User: The target is an NAD(P)-binding protein from leotiomyceta.

Target sequence: MGSKLWCIVGSSRGIGLEFVRQLLARGDQVIAAVRDPMSASELWQLTANSNRPGACEIHQCDVKSEQSIHAFATRMRQVLRHGIDYLVLNAGVLNYPNRATEISYSDFAHHLHTNTIGPIITAQRLLATGLPIGTIIFMSSDSGSALSFRDFEDGFGAYAASKAALNQMLRHMAAELRRKSSPTVILAMHPGEVSTDMADISTGWDIEGILTAQESVEAMLRVIPTKTIEHSGTFWTWEGKEHPW

Starting binder: SMTIEEVHGHAAKELENLPKALADNDPHQAKVAKNKIDYLRTSGPAKIAVVRVTHPKTVQDIEDIKVIYEALK

Here is the predicted structure of the unmutated complex.
């Protein structure tokens, strides 16, 4: 199997860092995009572990900054010759609790900028470079599913809204690309309830089925490569089950 | 984006870390420090300094270039 090029946006910790770890271990190439490269200590350790020169390149991208996204897309156009096989938009925030009746304007905007606007605009700017992109994976959440609303899950209002907005935007992106006969596949993924994302939050109920980042990424790396253009504009769990919008 | 002073500060730190790692017989940490230095060489301020060396336009350009080259030699 020839190596694949993965671009992981939001790779300094948690799920994103674990993507980098497992991808490098299996011989793939990684562009690791992070808000602040000089602070990404674990990522530097991973890059130094690799015995393949250039297997992981660290690049700056702050998904909350239009200027940063644009600069990142320009750099990718300049340094990549053959495009991106897999683009993972993993950057996100969850400030718990974020209740609909209590959240401040600024914290709601923060969730929308980080979880919705940033990922969509990053994908848009990379597509606009003309680089071929095989599959775009938006890290989403079952909390963003309108059909699967769970009224007992107190404190996730703004987070859920941000993922629902992301879900709707990526569906439009998939439809627009299909109308242009683009071969690019657009997926939404729910990574499960991952311990690194749930660390230090206290809910009024027991969250079931908490995964390690290792378990979640291992599973998603089995699911993502099975999806083809026929799956573009669909939502999948880490288990490989299609999830309702 | 980093300022010239931020690049210099980061470079100075890694130029301290590299010989320390070698003295400690820790080739992994030496590689970490070297990789960070290599990243800093490609940063915006460092790239601007290289362009300005070939086409300096002001006295400030020359001073900025000197600071960056000293930090990254």
């Amino acid at each position: 199997m020839g190596s694949k090029l993965w671009c992981i946006v939001g790779s300094s910790r948690g799920i994103g860092l674990e993507f980098v770890r497992q991808l490098l271990a299996r011989g793939d190439q990684v562009i690791a995009a992070v808000r602040d490269p000089m602070s990404a200590s674990e990522l530097w350790q991973l890059t130094a572990n690799s015995n393949r020169p250039g297997a992981c390149e660290i690049h700056q991208c702050d998904v909350k900054s239009e200027q940063s996204i644009h600069a990142f897309a320009t750099r990718m156009r300049q340094v990549l010759r053959h495009g991106i096989d897999y683009l993972v938009l993993n950057a996100g925030v969850l400030n718990y609790p974020n209740r609909a009746t209590e959240i401040s304007y600024s914290d709601f905007a923060h969730h929308l900028h980080t979880n919705t606007i940033g990922p969509i605009i990053t994908a848009q700017r990379l597509l606009a470079t003309g680089l071929p992109i095989g599959t775009i994976i938006f890290m989403s959440s079952d909390s963003g599913s309108a059909l699967s609303f769970r009224d007992f899950e107190d404190g996730f209002g703004a987070y859920a809204a941000s993922k629902a907005a992301l879900n709707q935007m990526l569906r439009h992106m998939a439809a627009e690309l299909r109308r242009k006969s683009s071969p690019t596949v657009i997926l939404a993924m729910h990574p499960g309830e991952v311990s690194t994302d749930m660390a230090d939050i206290s809910t009024g109920w027991d969250i079931e089925g908490i995964l390690t980042a290792q378990e979640s990424v291992e599973a998603m790396l089995r699911v993502i490569p099975t999806k083809t253009i026929e799956h573009s504009g669909t939502f999948w769990t880490w288990e490989g089950k299609e999830h309702p919008w | 984006s980093m300022t010239i002073e931020e690049v210099h500060g980061h470079a100075a730190k890694e130029l301290e870390n590299l010989p320390k790692a070698l003295a400690d017989n820790d080739p992994h940490q030496a590689k970490v420090a070297k990789n960070k230095i290599d990243y800093l060489r490609t940063s915006g301020p460092a790239k601007i300094a290289v362009v300005r060396v070939t086409h300096p336009k002001t006295v400030q350009d020359i001073e900025d270039i000197k600071v960056i080259y000293e930090a990254l030699k």

All structures are computed, and each effect reflects a prediction model's assessment of the interface, not a measurement.

What happens with K31R, N35Y and K36E in the binder's second helix?

Expert: K31 hydrogen-bonds to the backbone of target A48 and S50, N35 rests on target W44, and K36 lies against target M38 and W44. The mutant is predicted to diminish binding sharply. No reliable pose emerges. Added bulk or the reversed charge may disrupt the fit around W44, but the three effects cannot be separated.

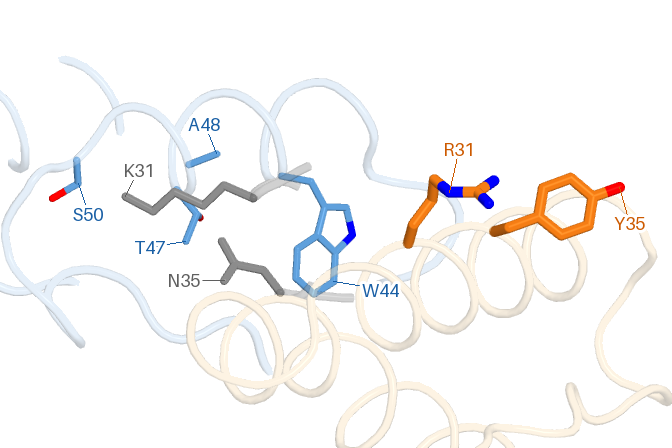
K31R and N35Y overlaid on the parent's pose near target W44, T47, A48 and S50, with old side chains gray, new ones orange and target residues blue. Only one of the repeated predictions is pictured each time, with dashes for its possible hydrogen bonds; the description keeps to bonds found in a majority of the models.

User: What about N17D with G44N?

Expert: Binder N17, in the first helix, and G44, in a loop, have no stable contact with the target. The pair is predicted to diminish binding greatly. The model cannot place this mutant with confidence, and the parent's contacts do not explain why.

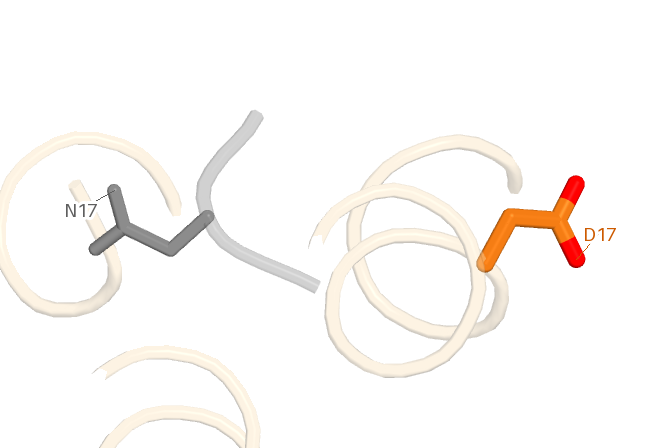
N17D overlaid on the parent's pose, with no target residue close enough to show.

User: And G9S, P19K and K57T?

Expert: Binder G9 and P19 sit in the first helix and K57 in the fourth, none engaging the target. Together the mutations are predicted to boost binding, so this mutant becomes the parent. The new residues make no lasting contacts either. Replacing glycine and proline, both poor helix formers, may steady the first helix, though no mutation is tested alone.

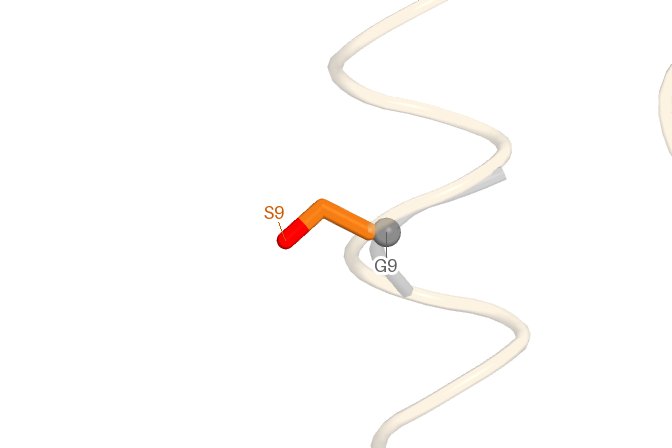
G9S, with no target residue in range.

User: How do H10N and Y39I fare?

Expert: Binder H10 leans on target M38 from the first helix, while Y39 covers target P37, M38 and W44 from the second. Predicted binding is severely diminished. There is no dependable pose, but smaller side chains would plausibly leave this hydrophobic patch poorly covered.

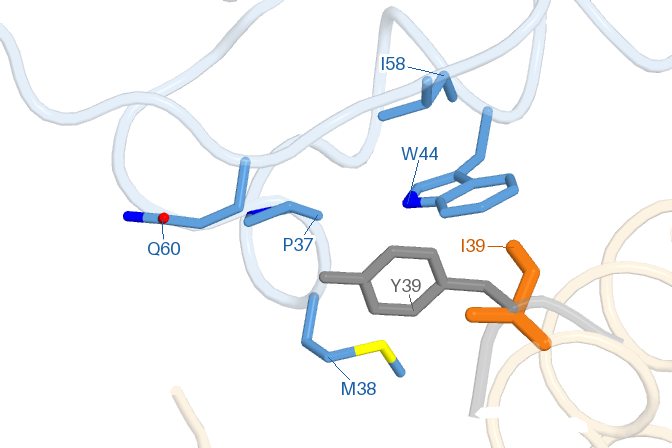
Y39I overlaid on the parent's pose beside target P37, M38, W44, I58 and Q60.

User: What do S9D and T58I do?

Expert: Neither binder S9, in the first helix, nor binder T58, in the fourth, holds a target contact. Predicted binding is essentially unchanged, and the parent stays. The replacements also stay off the interface, which probably explains the tolerance.

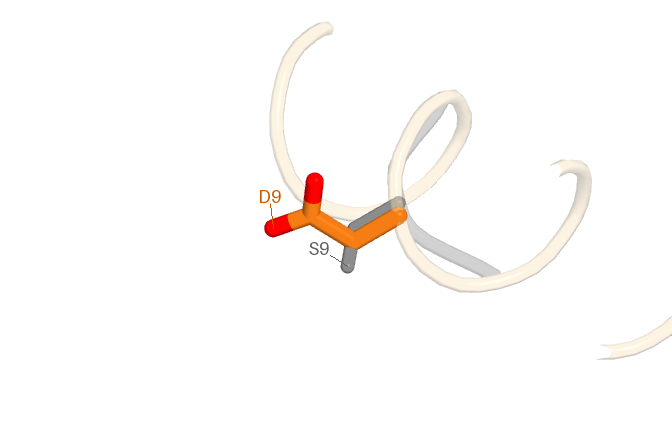
S9D, with no target residue nearby.

User: What if K31I is paired with Y39R?

Expert: Binder K31 bonds to the backbone of target A48 and S50, and Y39 lies over target P37, M38 and W44. This pair is predicted to diminish binding drastically. No trustworthy pose is found. Isoleucine's side chain cannot donate hydrogen bonds, and arginine brings charge to a largely nonpolar patch, so either could be responsible.

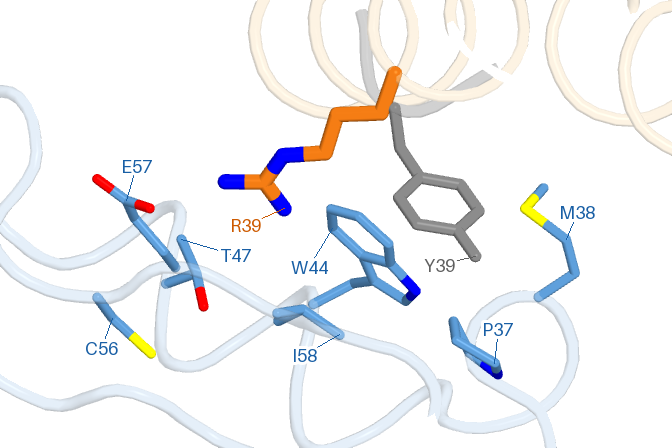
Y39R overlaid on the parent's pose among target P37, M38, W44, T47, C56, E57 and I58.

User: What about G44N again, now with I68T?

Expert: Binder G44 in its loop and I68 in the fourth helix both lack steady target contacts. The combination is predicted to boost binding and becomes the parent. Neither new residue engages the target, but binder K36 gains a hydrogen bond to the backbone of target M38, perhaps through a small shift in pose. G44N is evidently tolerable here, which casts suspicion on N17D in the earlier pair, although the background differs.

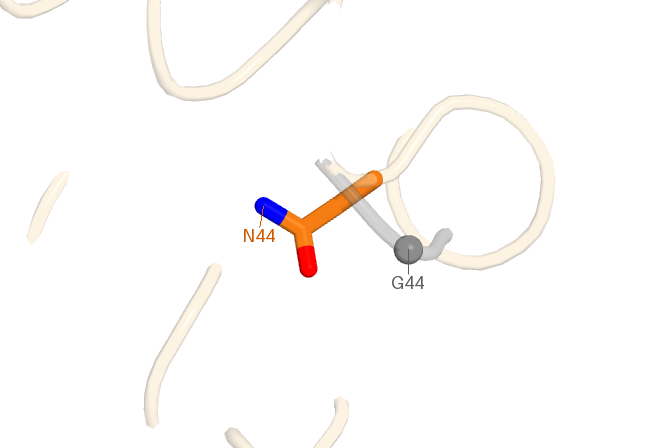
Binder G44N, with no target residue close enough to show.

User: And Q29E with the reversion N44G?

Expert: Binder Q29, in the second helix, hydrogen-bonds to target Q45, while binder N44 has no regular partner on the target. The mutant is predicted to diminish binding. E29 keeps the bond, but binder H28 and V32 stop packing against Q45, and K36 loses its bond to target M38. The new charge may unsettle the area around Q45, or the glycine may loosen the loop.

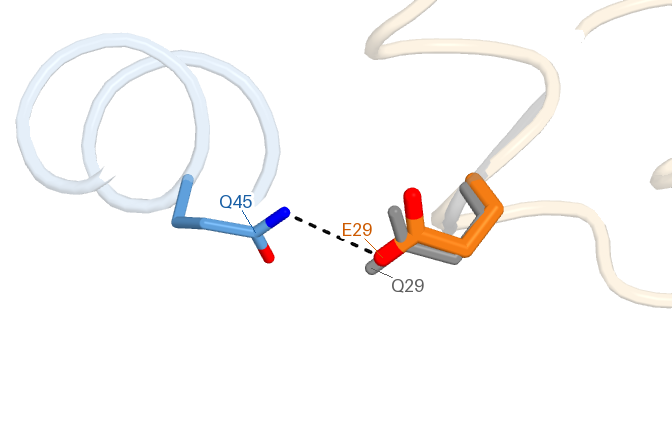
Q29E beside target Q45.

User: What comes of K36R and Y39W?

Expert: Binder K36 bonds to the backbone of target M38 and packs against M38 and W44, both of which Y39 also touches, along with P37. These mutations are predicted to diminish binding. Yet those contacts survive, W39 adds a hydrogen bond to the backbone of target I58, and binder E14 settles against target M38. The contacts do not account for the loss, though the larger side chains may fit less comfortably.

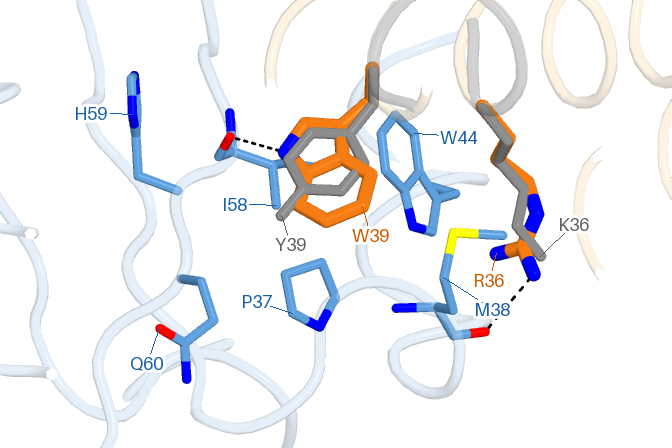
Y39W and K36R near target P37, M38, W44, I58, H59 and Q60.

User: How about A12L and V67A?

Expert: Binder A12 and V67, in the first and fourth helices, have no consistent target contact. The prediction shows no real change, so neither mutation is kept. L12 and A67 also stay clear of the target, and the fold seems to absorb both size changes.

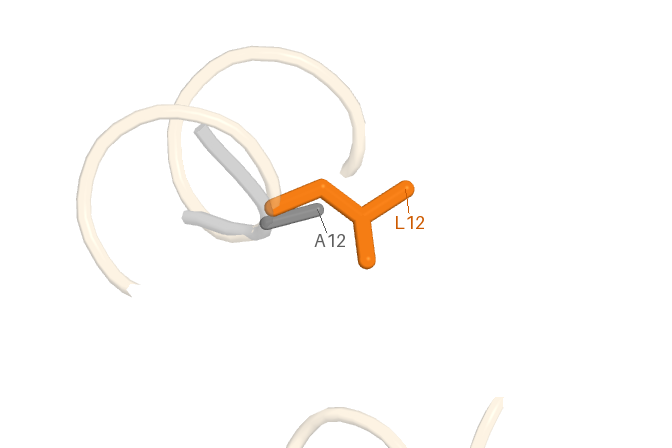
A12L, with no target residue in range.

User: What is the effect of V32I with N35D?

Expert: In the binder's second helix, V32 nestles against target W44 and Q45, and N35 against W44. Binding is predicted to diminish. Both contacts with W44 and the one with Q45 remain, and I32 also reaches target A48, but binder K31 loses both backbone hydrogen bonds. The extra bulk might nudge the helix, or D35, one turn away, might draw the lysine toward itself.

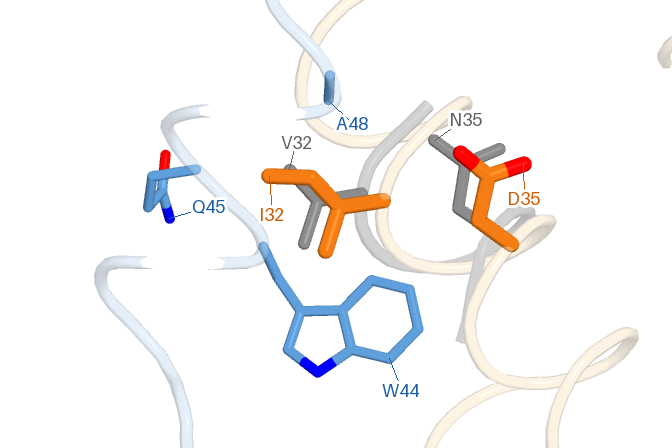
V32I and N35D beside target W44, Q45 and A48.

User: And H28K with P56K?

Expert: Binder H28, in the second helix, hydrogen-bonds to target Q45 and N49 and packs against both, plus A48. Binder P56, in the fourth helix, is off the interface. The pair is predicted to diminish binding. K28 retains only the bond to N49, and K56 finds no partner. A flexible lysine probably cannot match a ring that packs and bonds at once, although P56K may contribute.

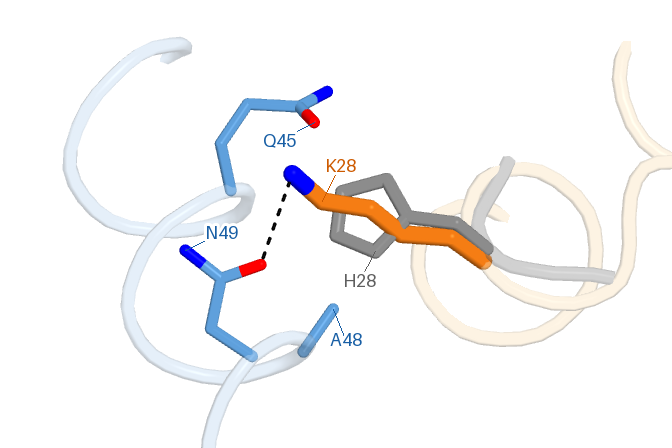
H28K near target Q45, A48 and N49.

User: What happens with R41Y and V51L?

Expert: Binder R41 in the second helix and V51 in the third make no sustained target contact. A boost in binding is predicted, making this the parent. Neither replacement engages the target, and binder K36 even loses its bond to target M38, so that bond appears dispensable. Better packing within the binder is possible, but the contacts offer no explanation.

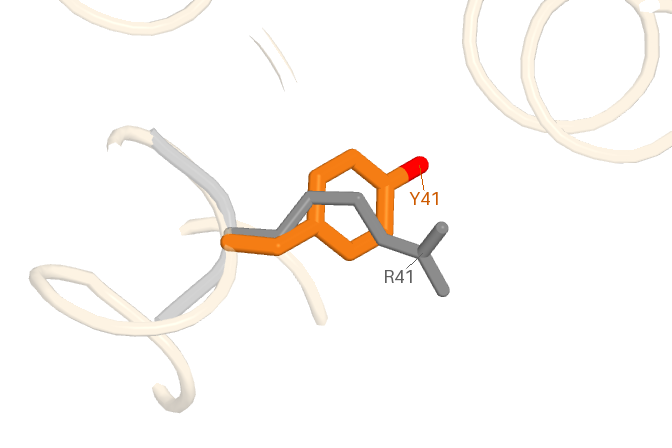
R41Y, with no target residue nearby.

User: What about V32Y and K36E?

Expert: Binder V32 sits against target W44 and Q45, and K36 against target M38 and W44. The mutant is predicted to diminish binding steeply. It yields no credible pose. Tyrosine may be too large for valine's space, and glutamate is shorter than lysine and opposite in charge. Both mutants carrying K36E suffer large predicted losses, but neither isolates it.

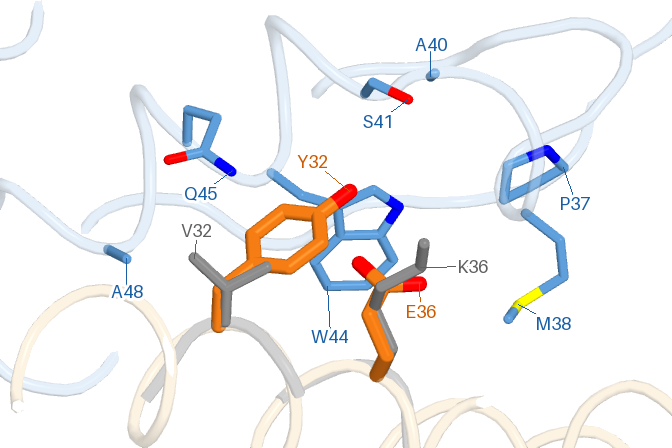
V32Y and K36E overlaid on the parent's pose near target P37, M38, A40, S41, W44, Q45 and A48.

User: And E14D with K31N?

Expert: Binder E14, in the first helix, only grazes target M38, while K31 packs against target A48 and bonds to the backbone of A48 and S50. The predicted result is diminished binding. D14 still brushes M38, but N31 keeps only the bond to A48. Binder V32 gains contact with A48, while H28 stops packing against target Q45. Asparagine is probably too short to bridge both backbone sites.

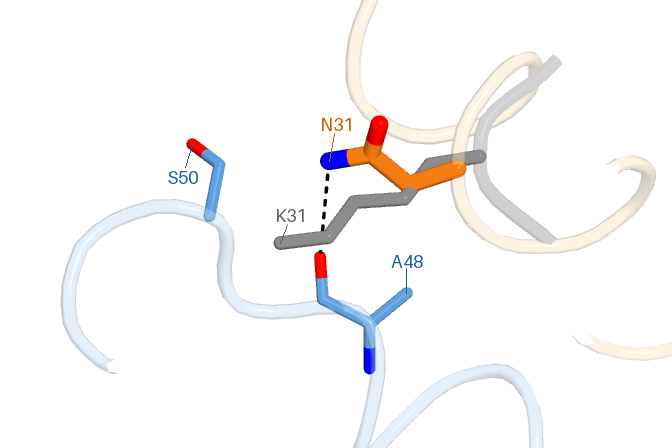
K31N beside target A48 and S50.

User: Which design comes out best, and what does this target want?

Expert: The best carries G9S, P19K, R41Y, G44N, V51L, K57T and I68T, and is predicted to bind far better than the start, with a confidently modelled interface.

Final binder: SMTIEEVHSHAAKELENLKKALADNDPHQAKVAKNKIDYLYTSNPAKIAVLRVTHPTTVQDIEDIKVTYEALK

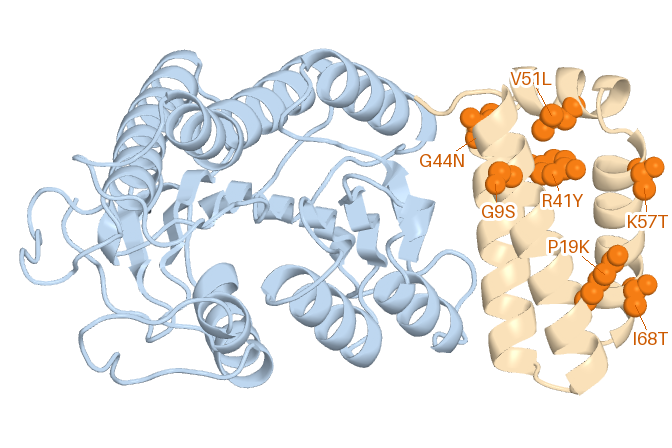
The final complex, with the target pale blue, the binder pale orange and side chains that differ from the start as orange spheres.

All seven mutations lie off the interface, and the contacts match the starting ones, so the gains probably come from how the binder supports its second helix.

The predictions favor preserving two groups of contacts. Over target P37, M38 and W44, they favor an aromatic of tyrosine's size at binder position 39, a compact valine at 32, a neutral asparagine at 35 and a long lysine at 36, with binder M2, H10 and L40 surrounding M38. At target Q45, A48, N49 and S50, they favor polar binder residues with the right shape and reach: the ring of H28, the amide of Q29 and the long hydrogen-bond donor K31.

They disfavor acids at binder positions 29, 35 and 36, and possibly 17, along with extra bulk at 32, shorter side chains at 31 and the tested replacements for H28 and Y39. Since mutations always come in groups, these preferences are inferences. Added contacts alone do not ensure better predicted binding, and the predictions favor keeping this face intact while refining the scaffold behind it.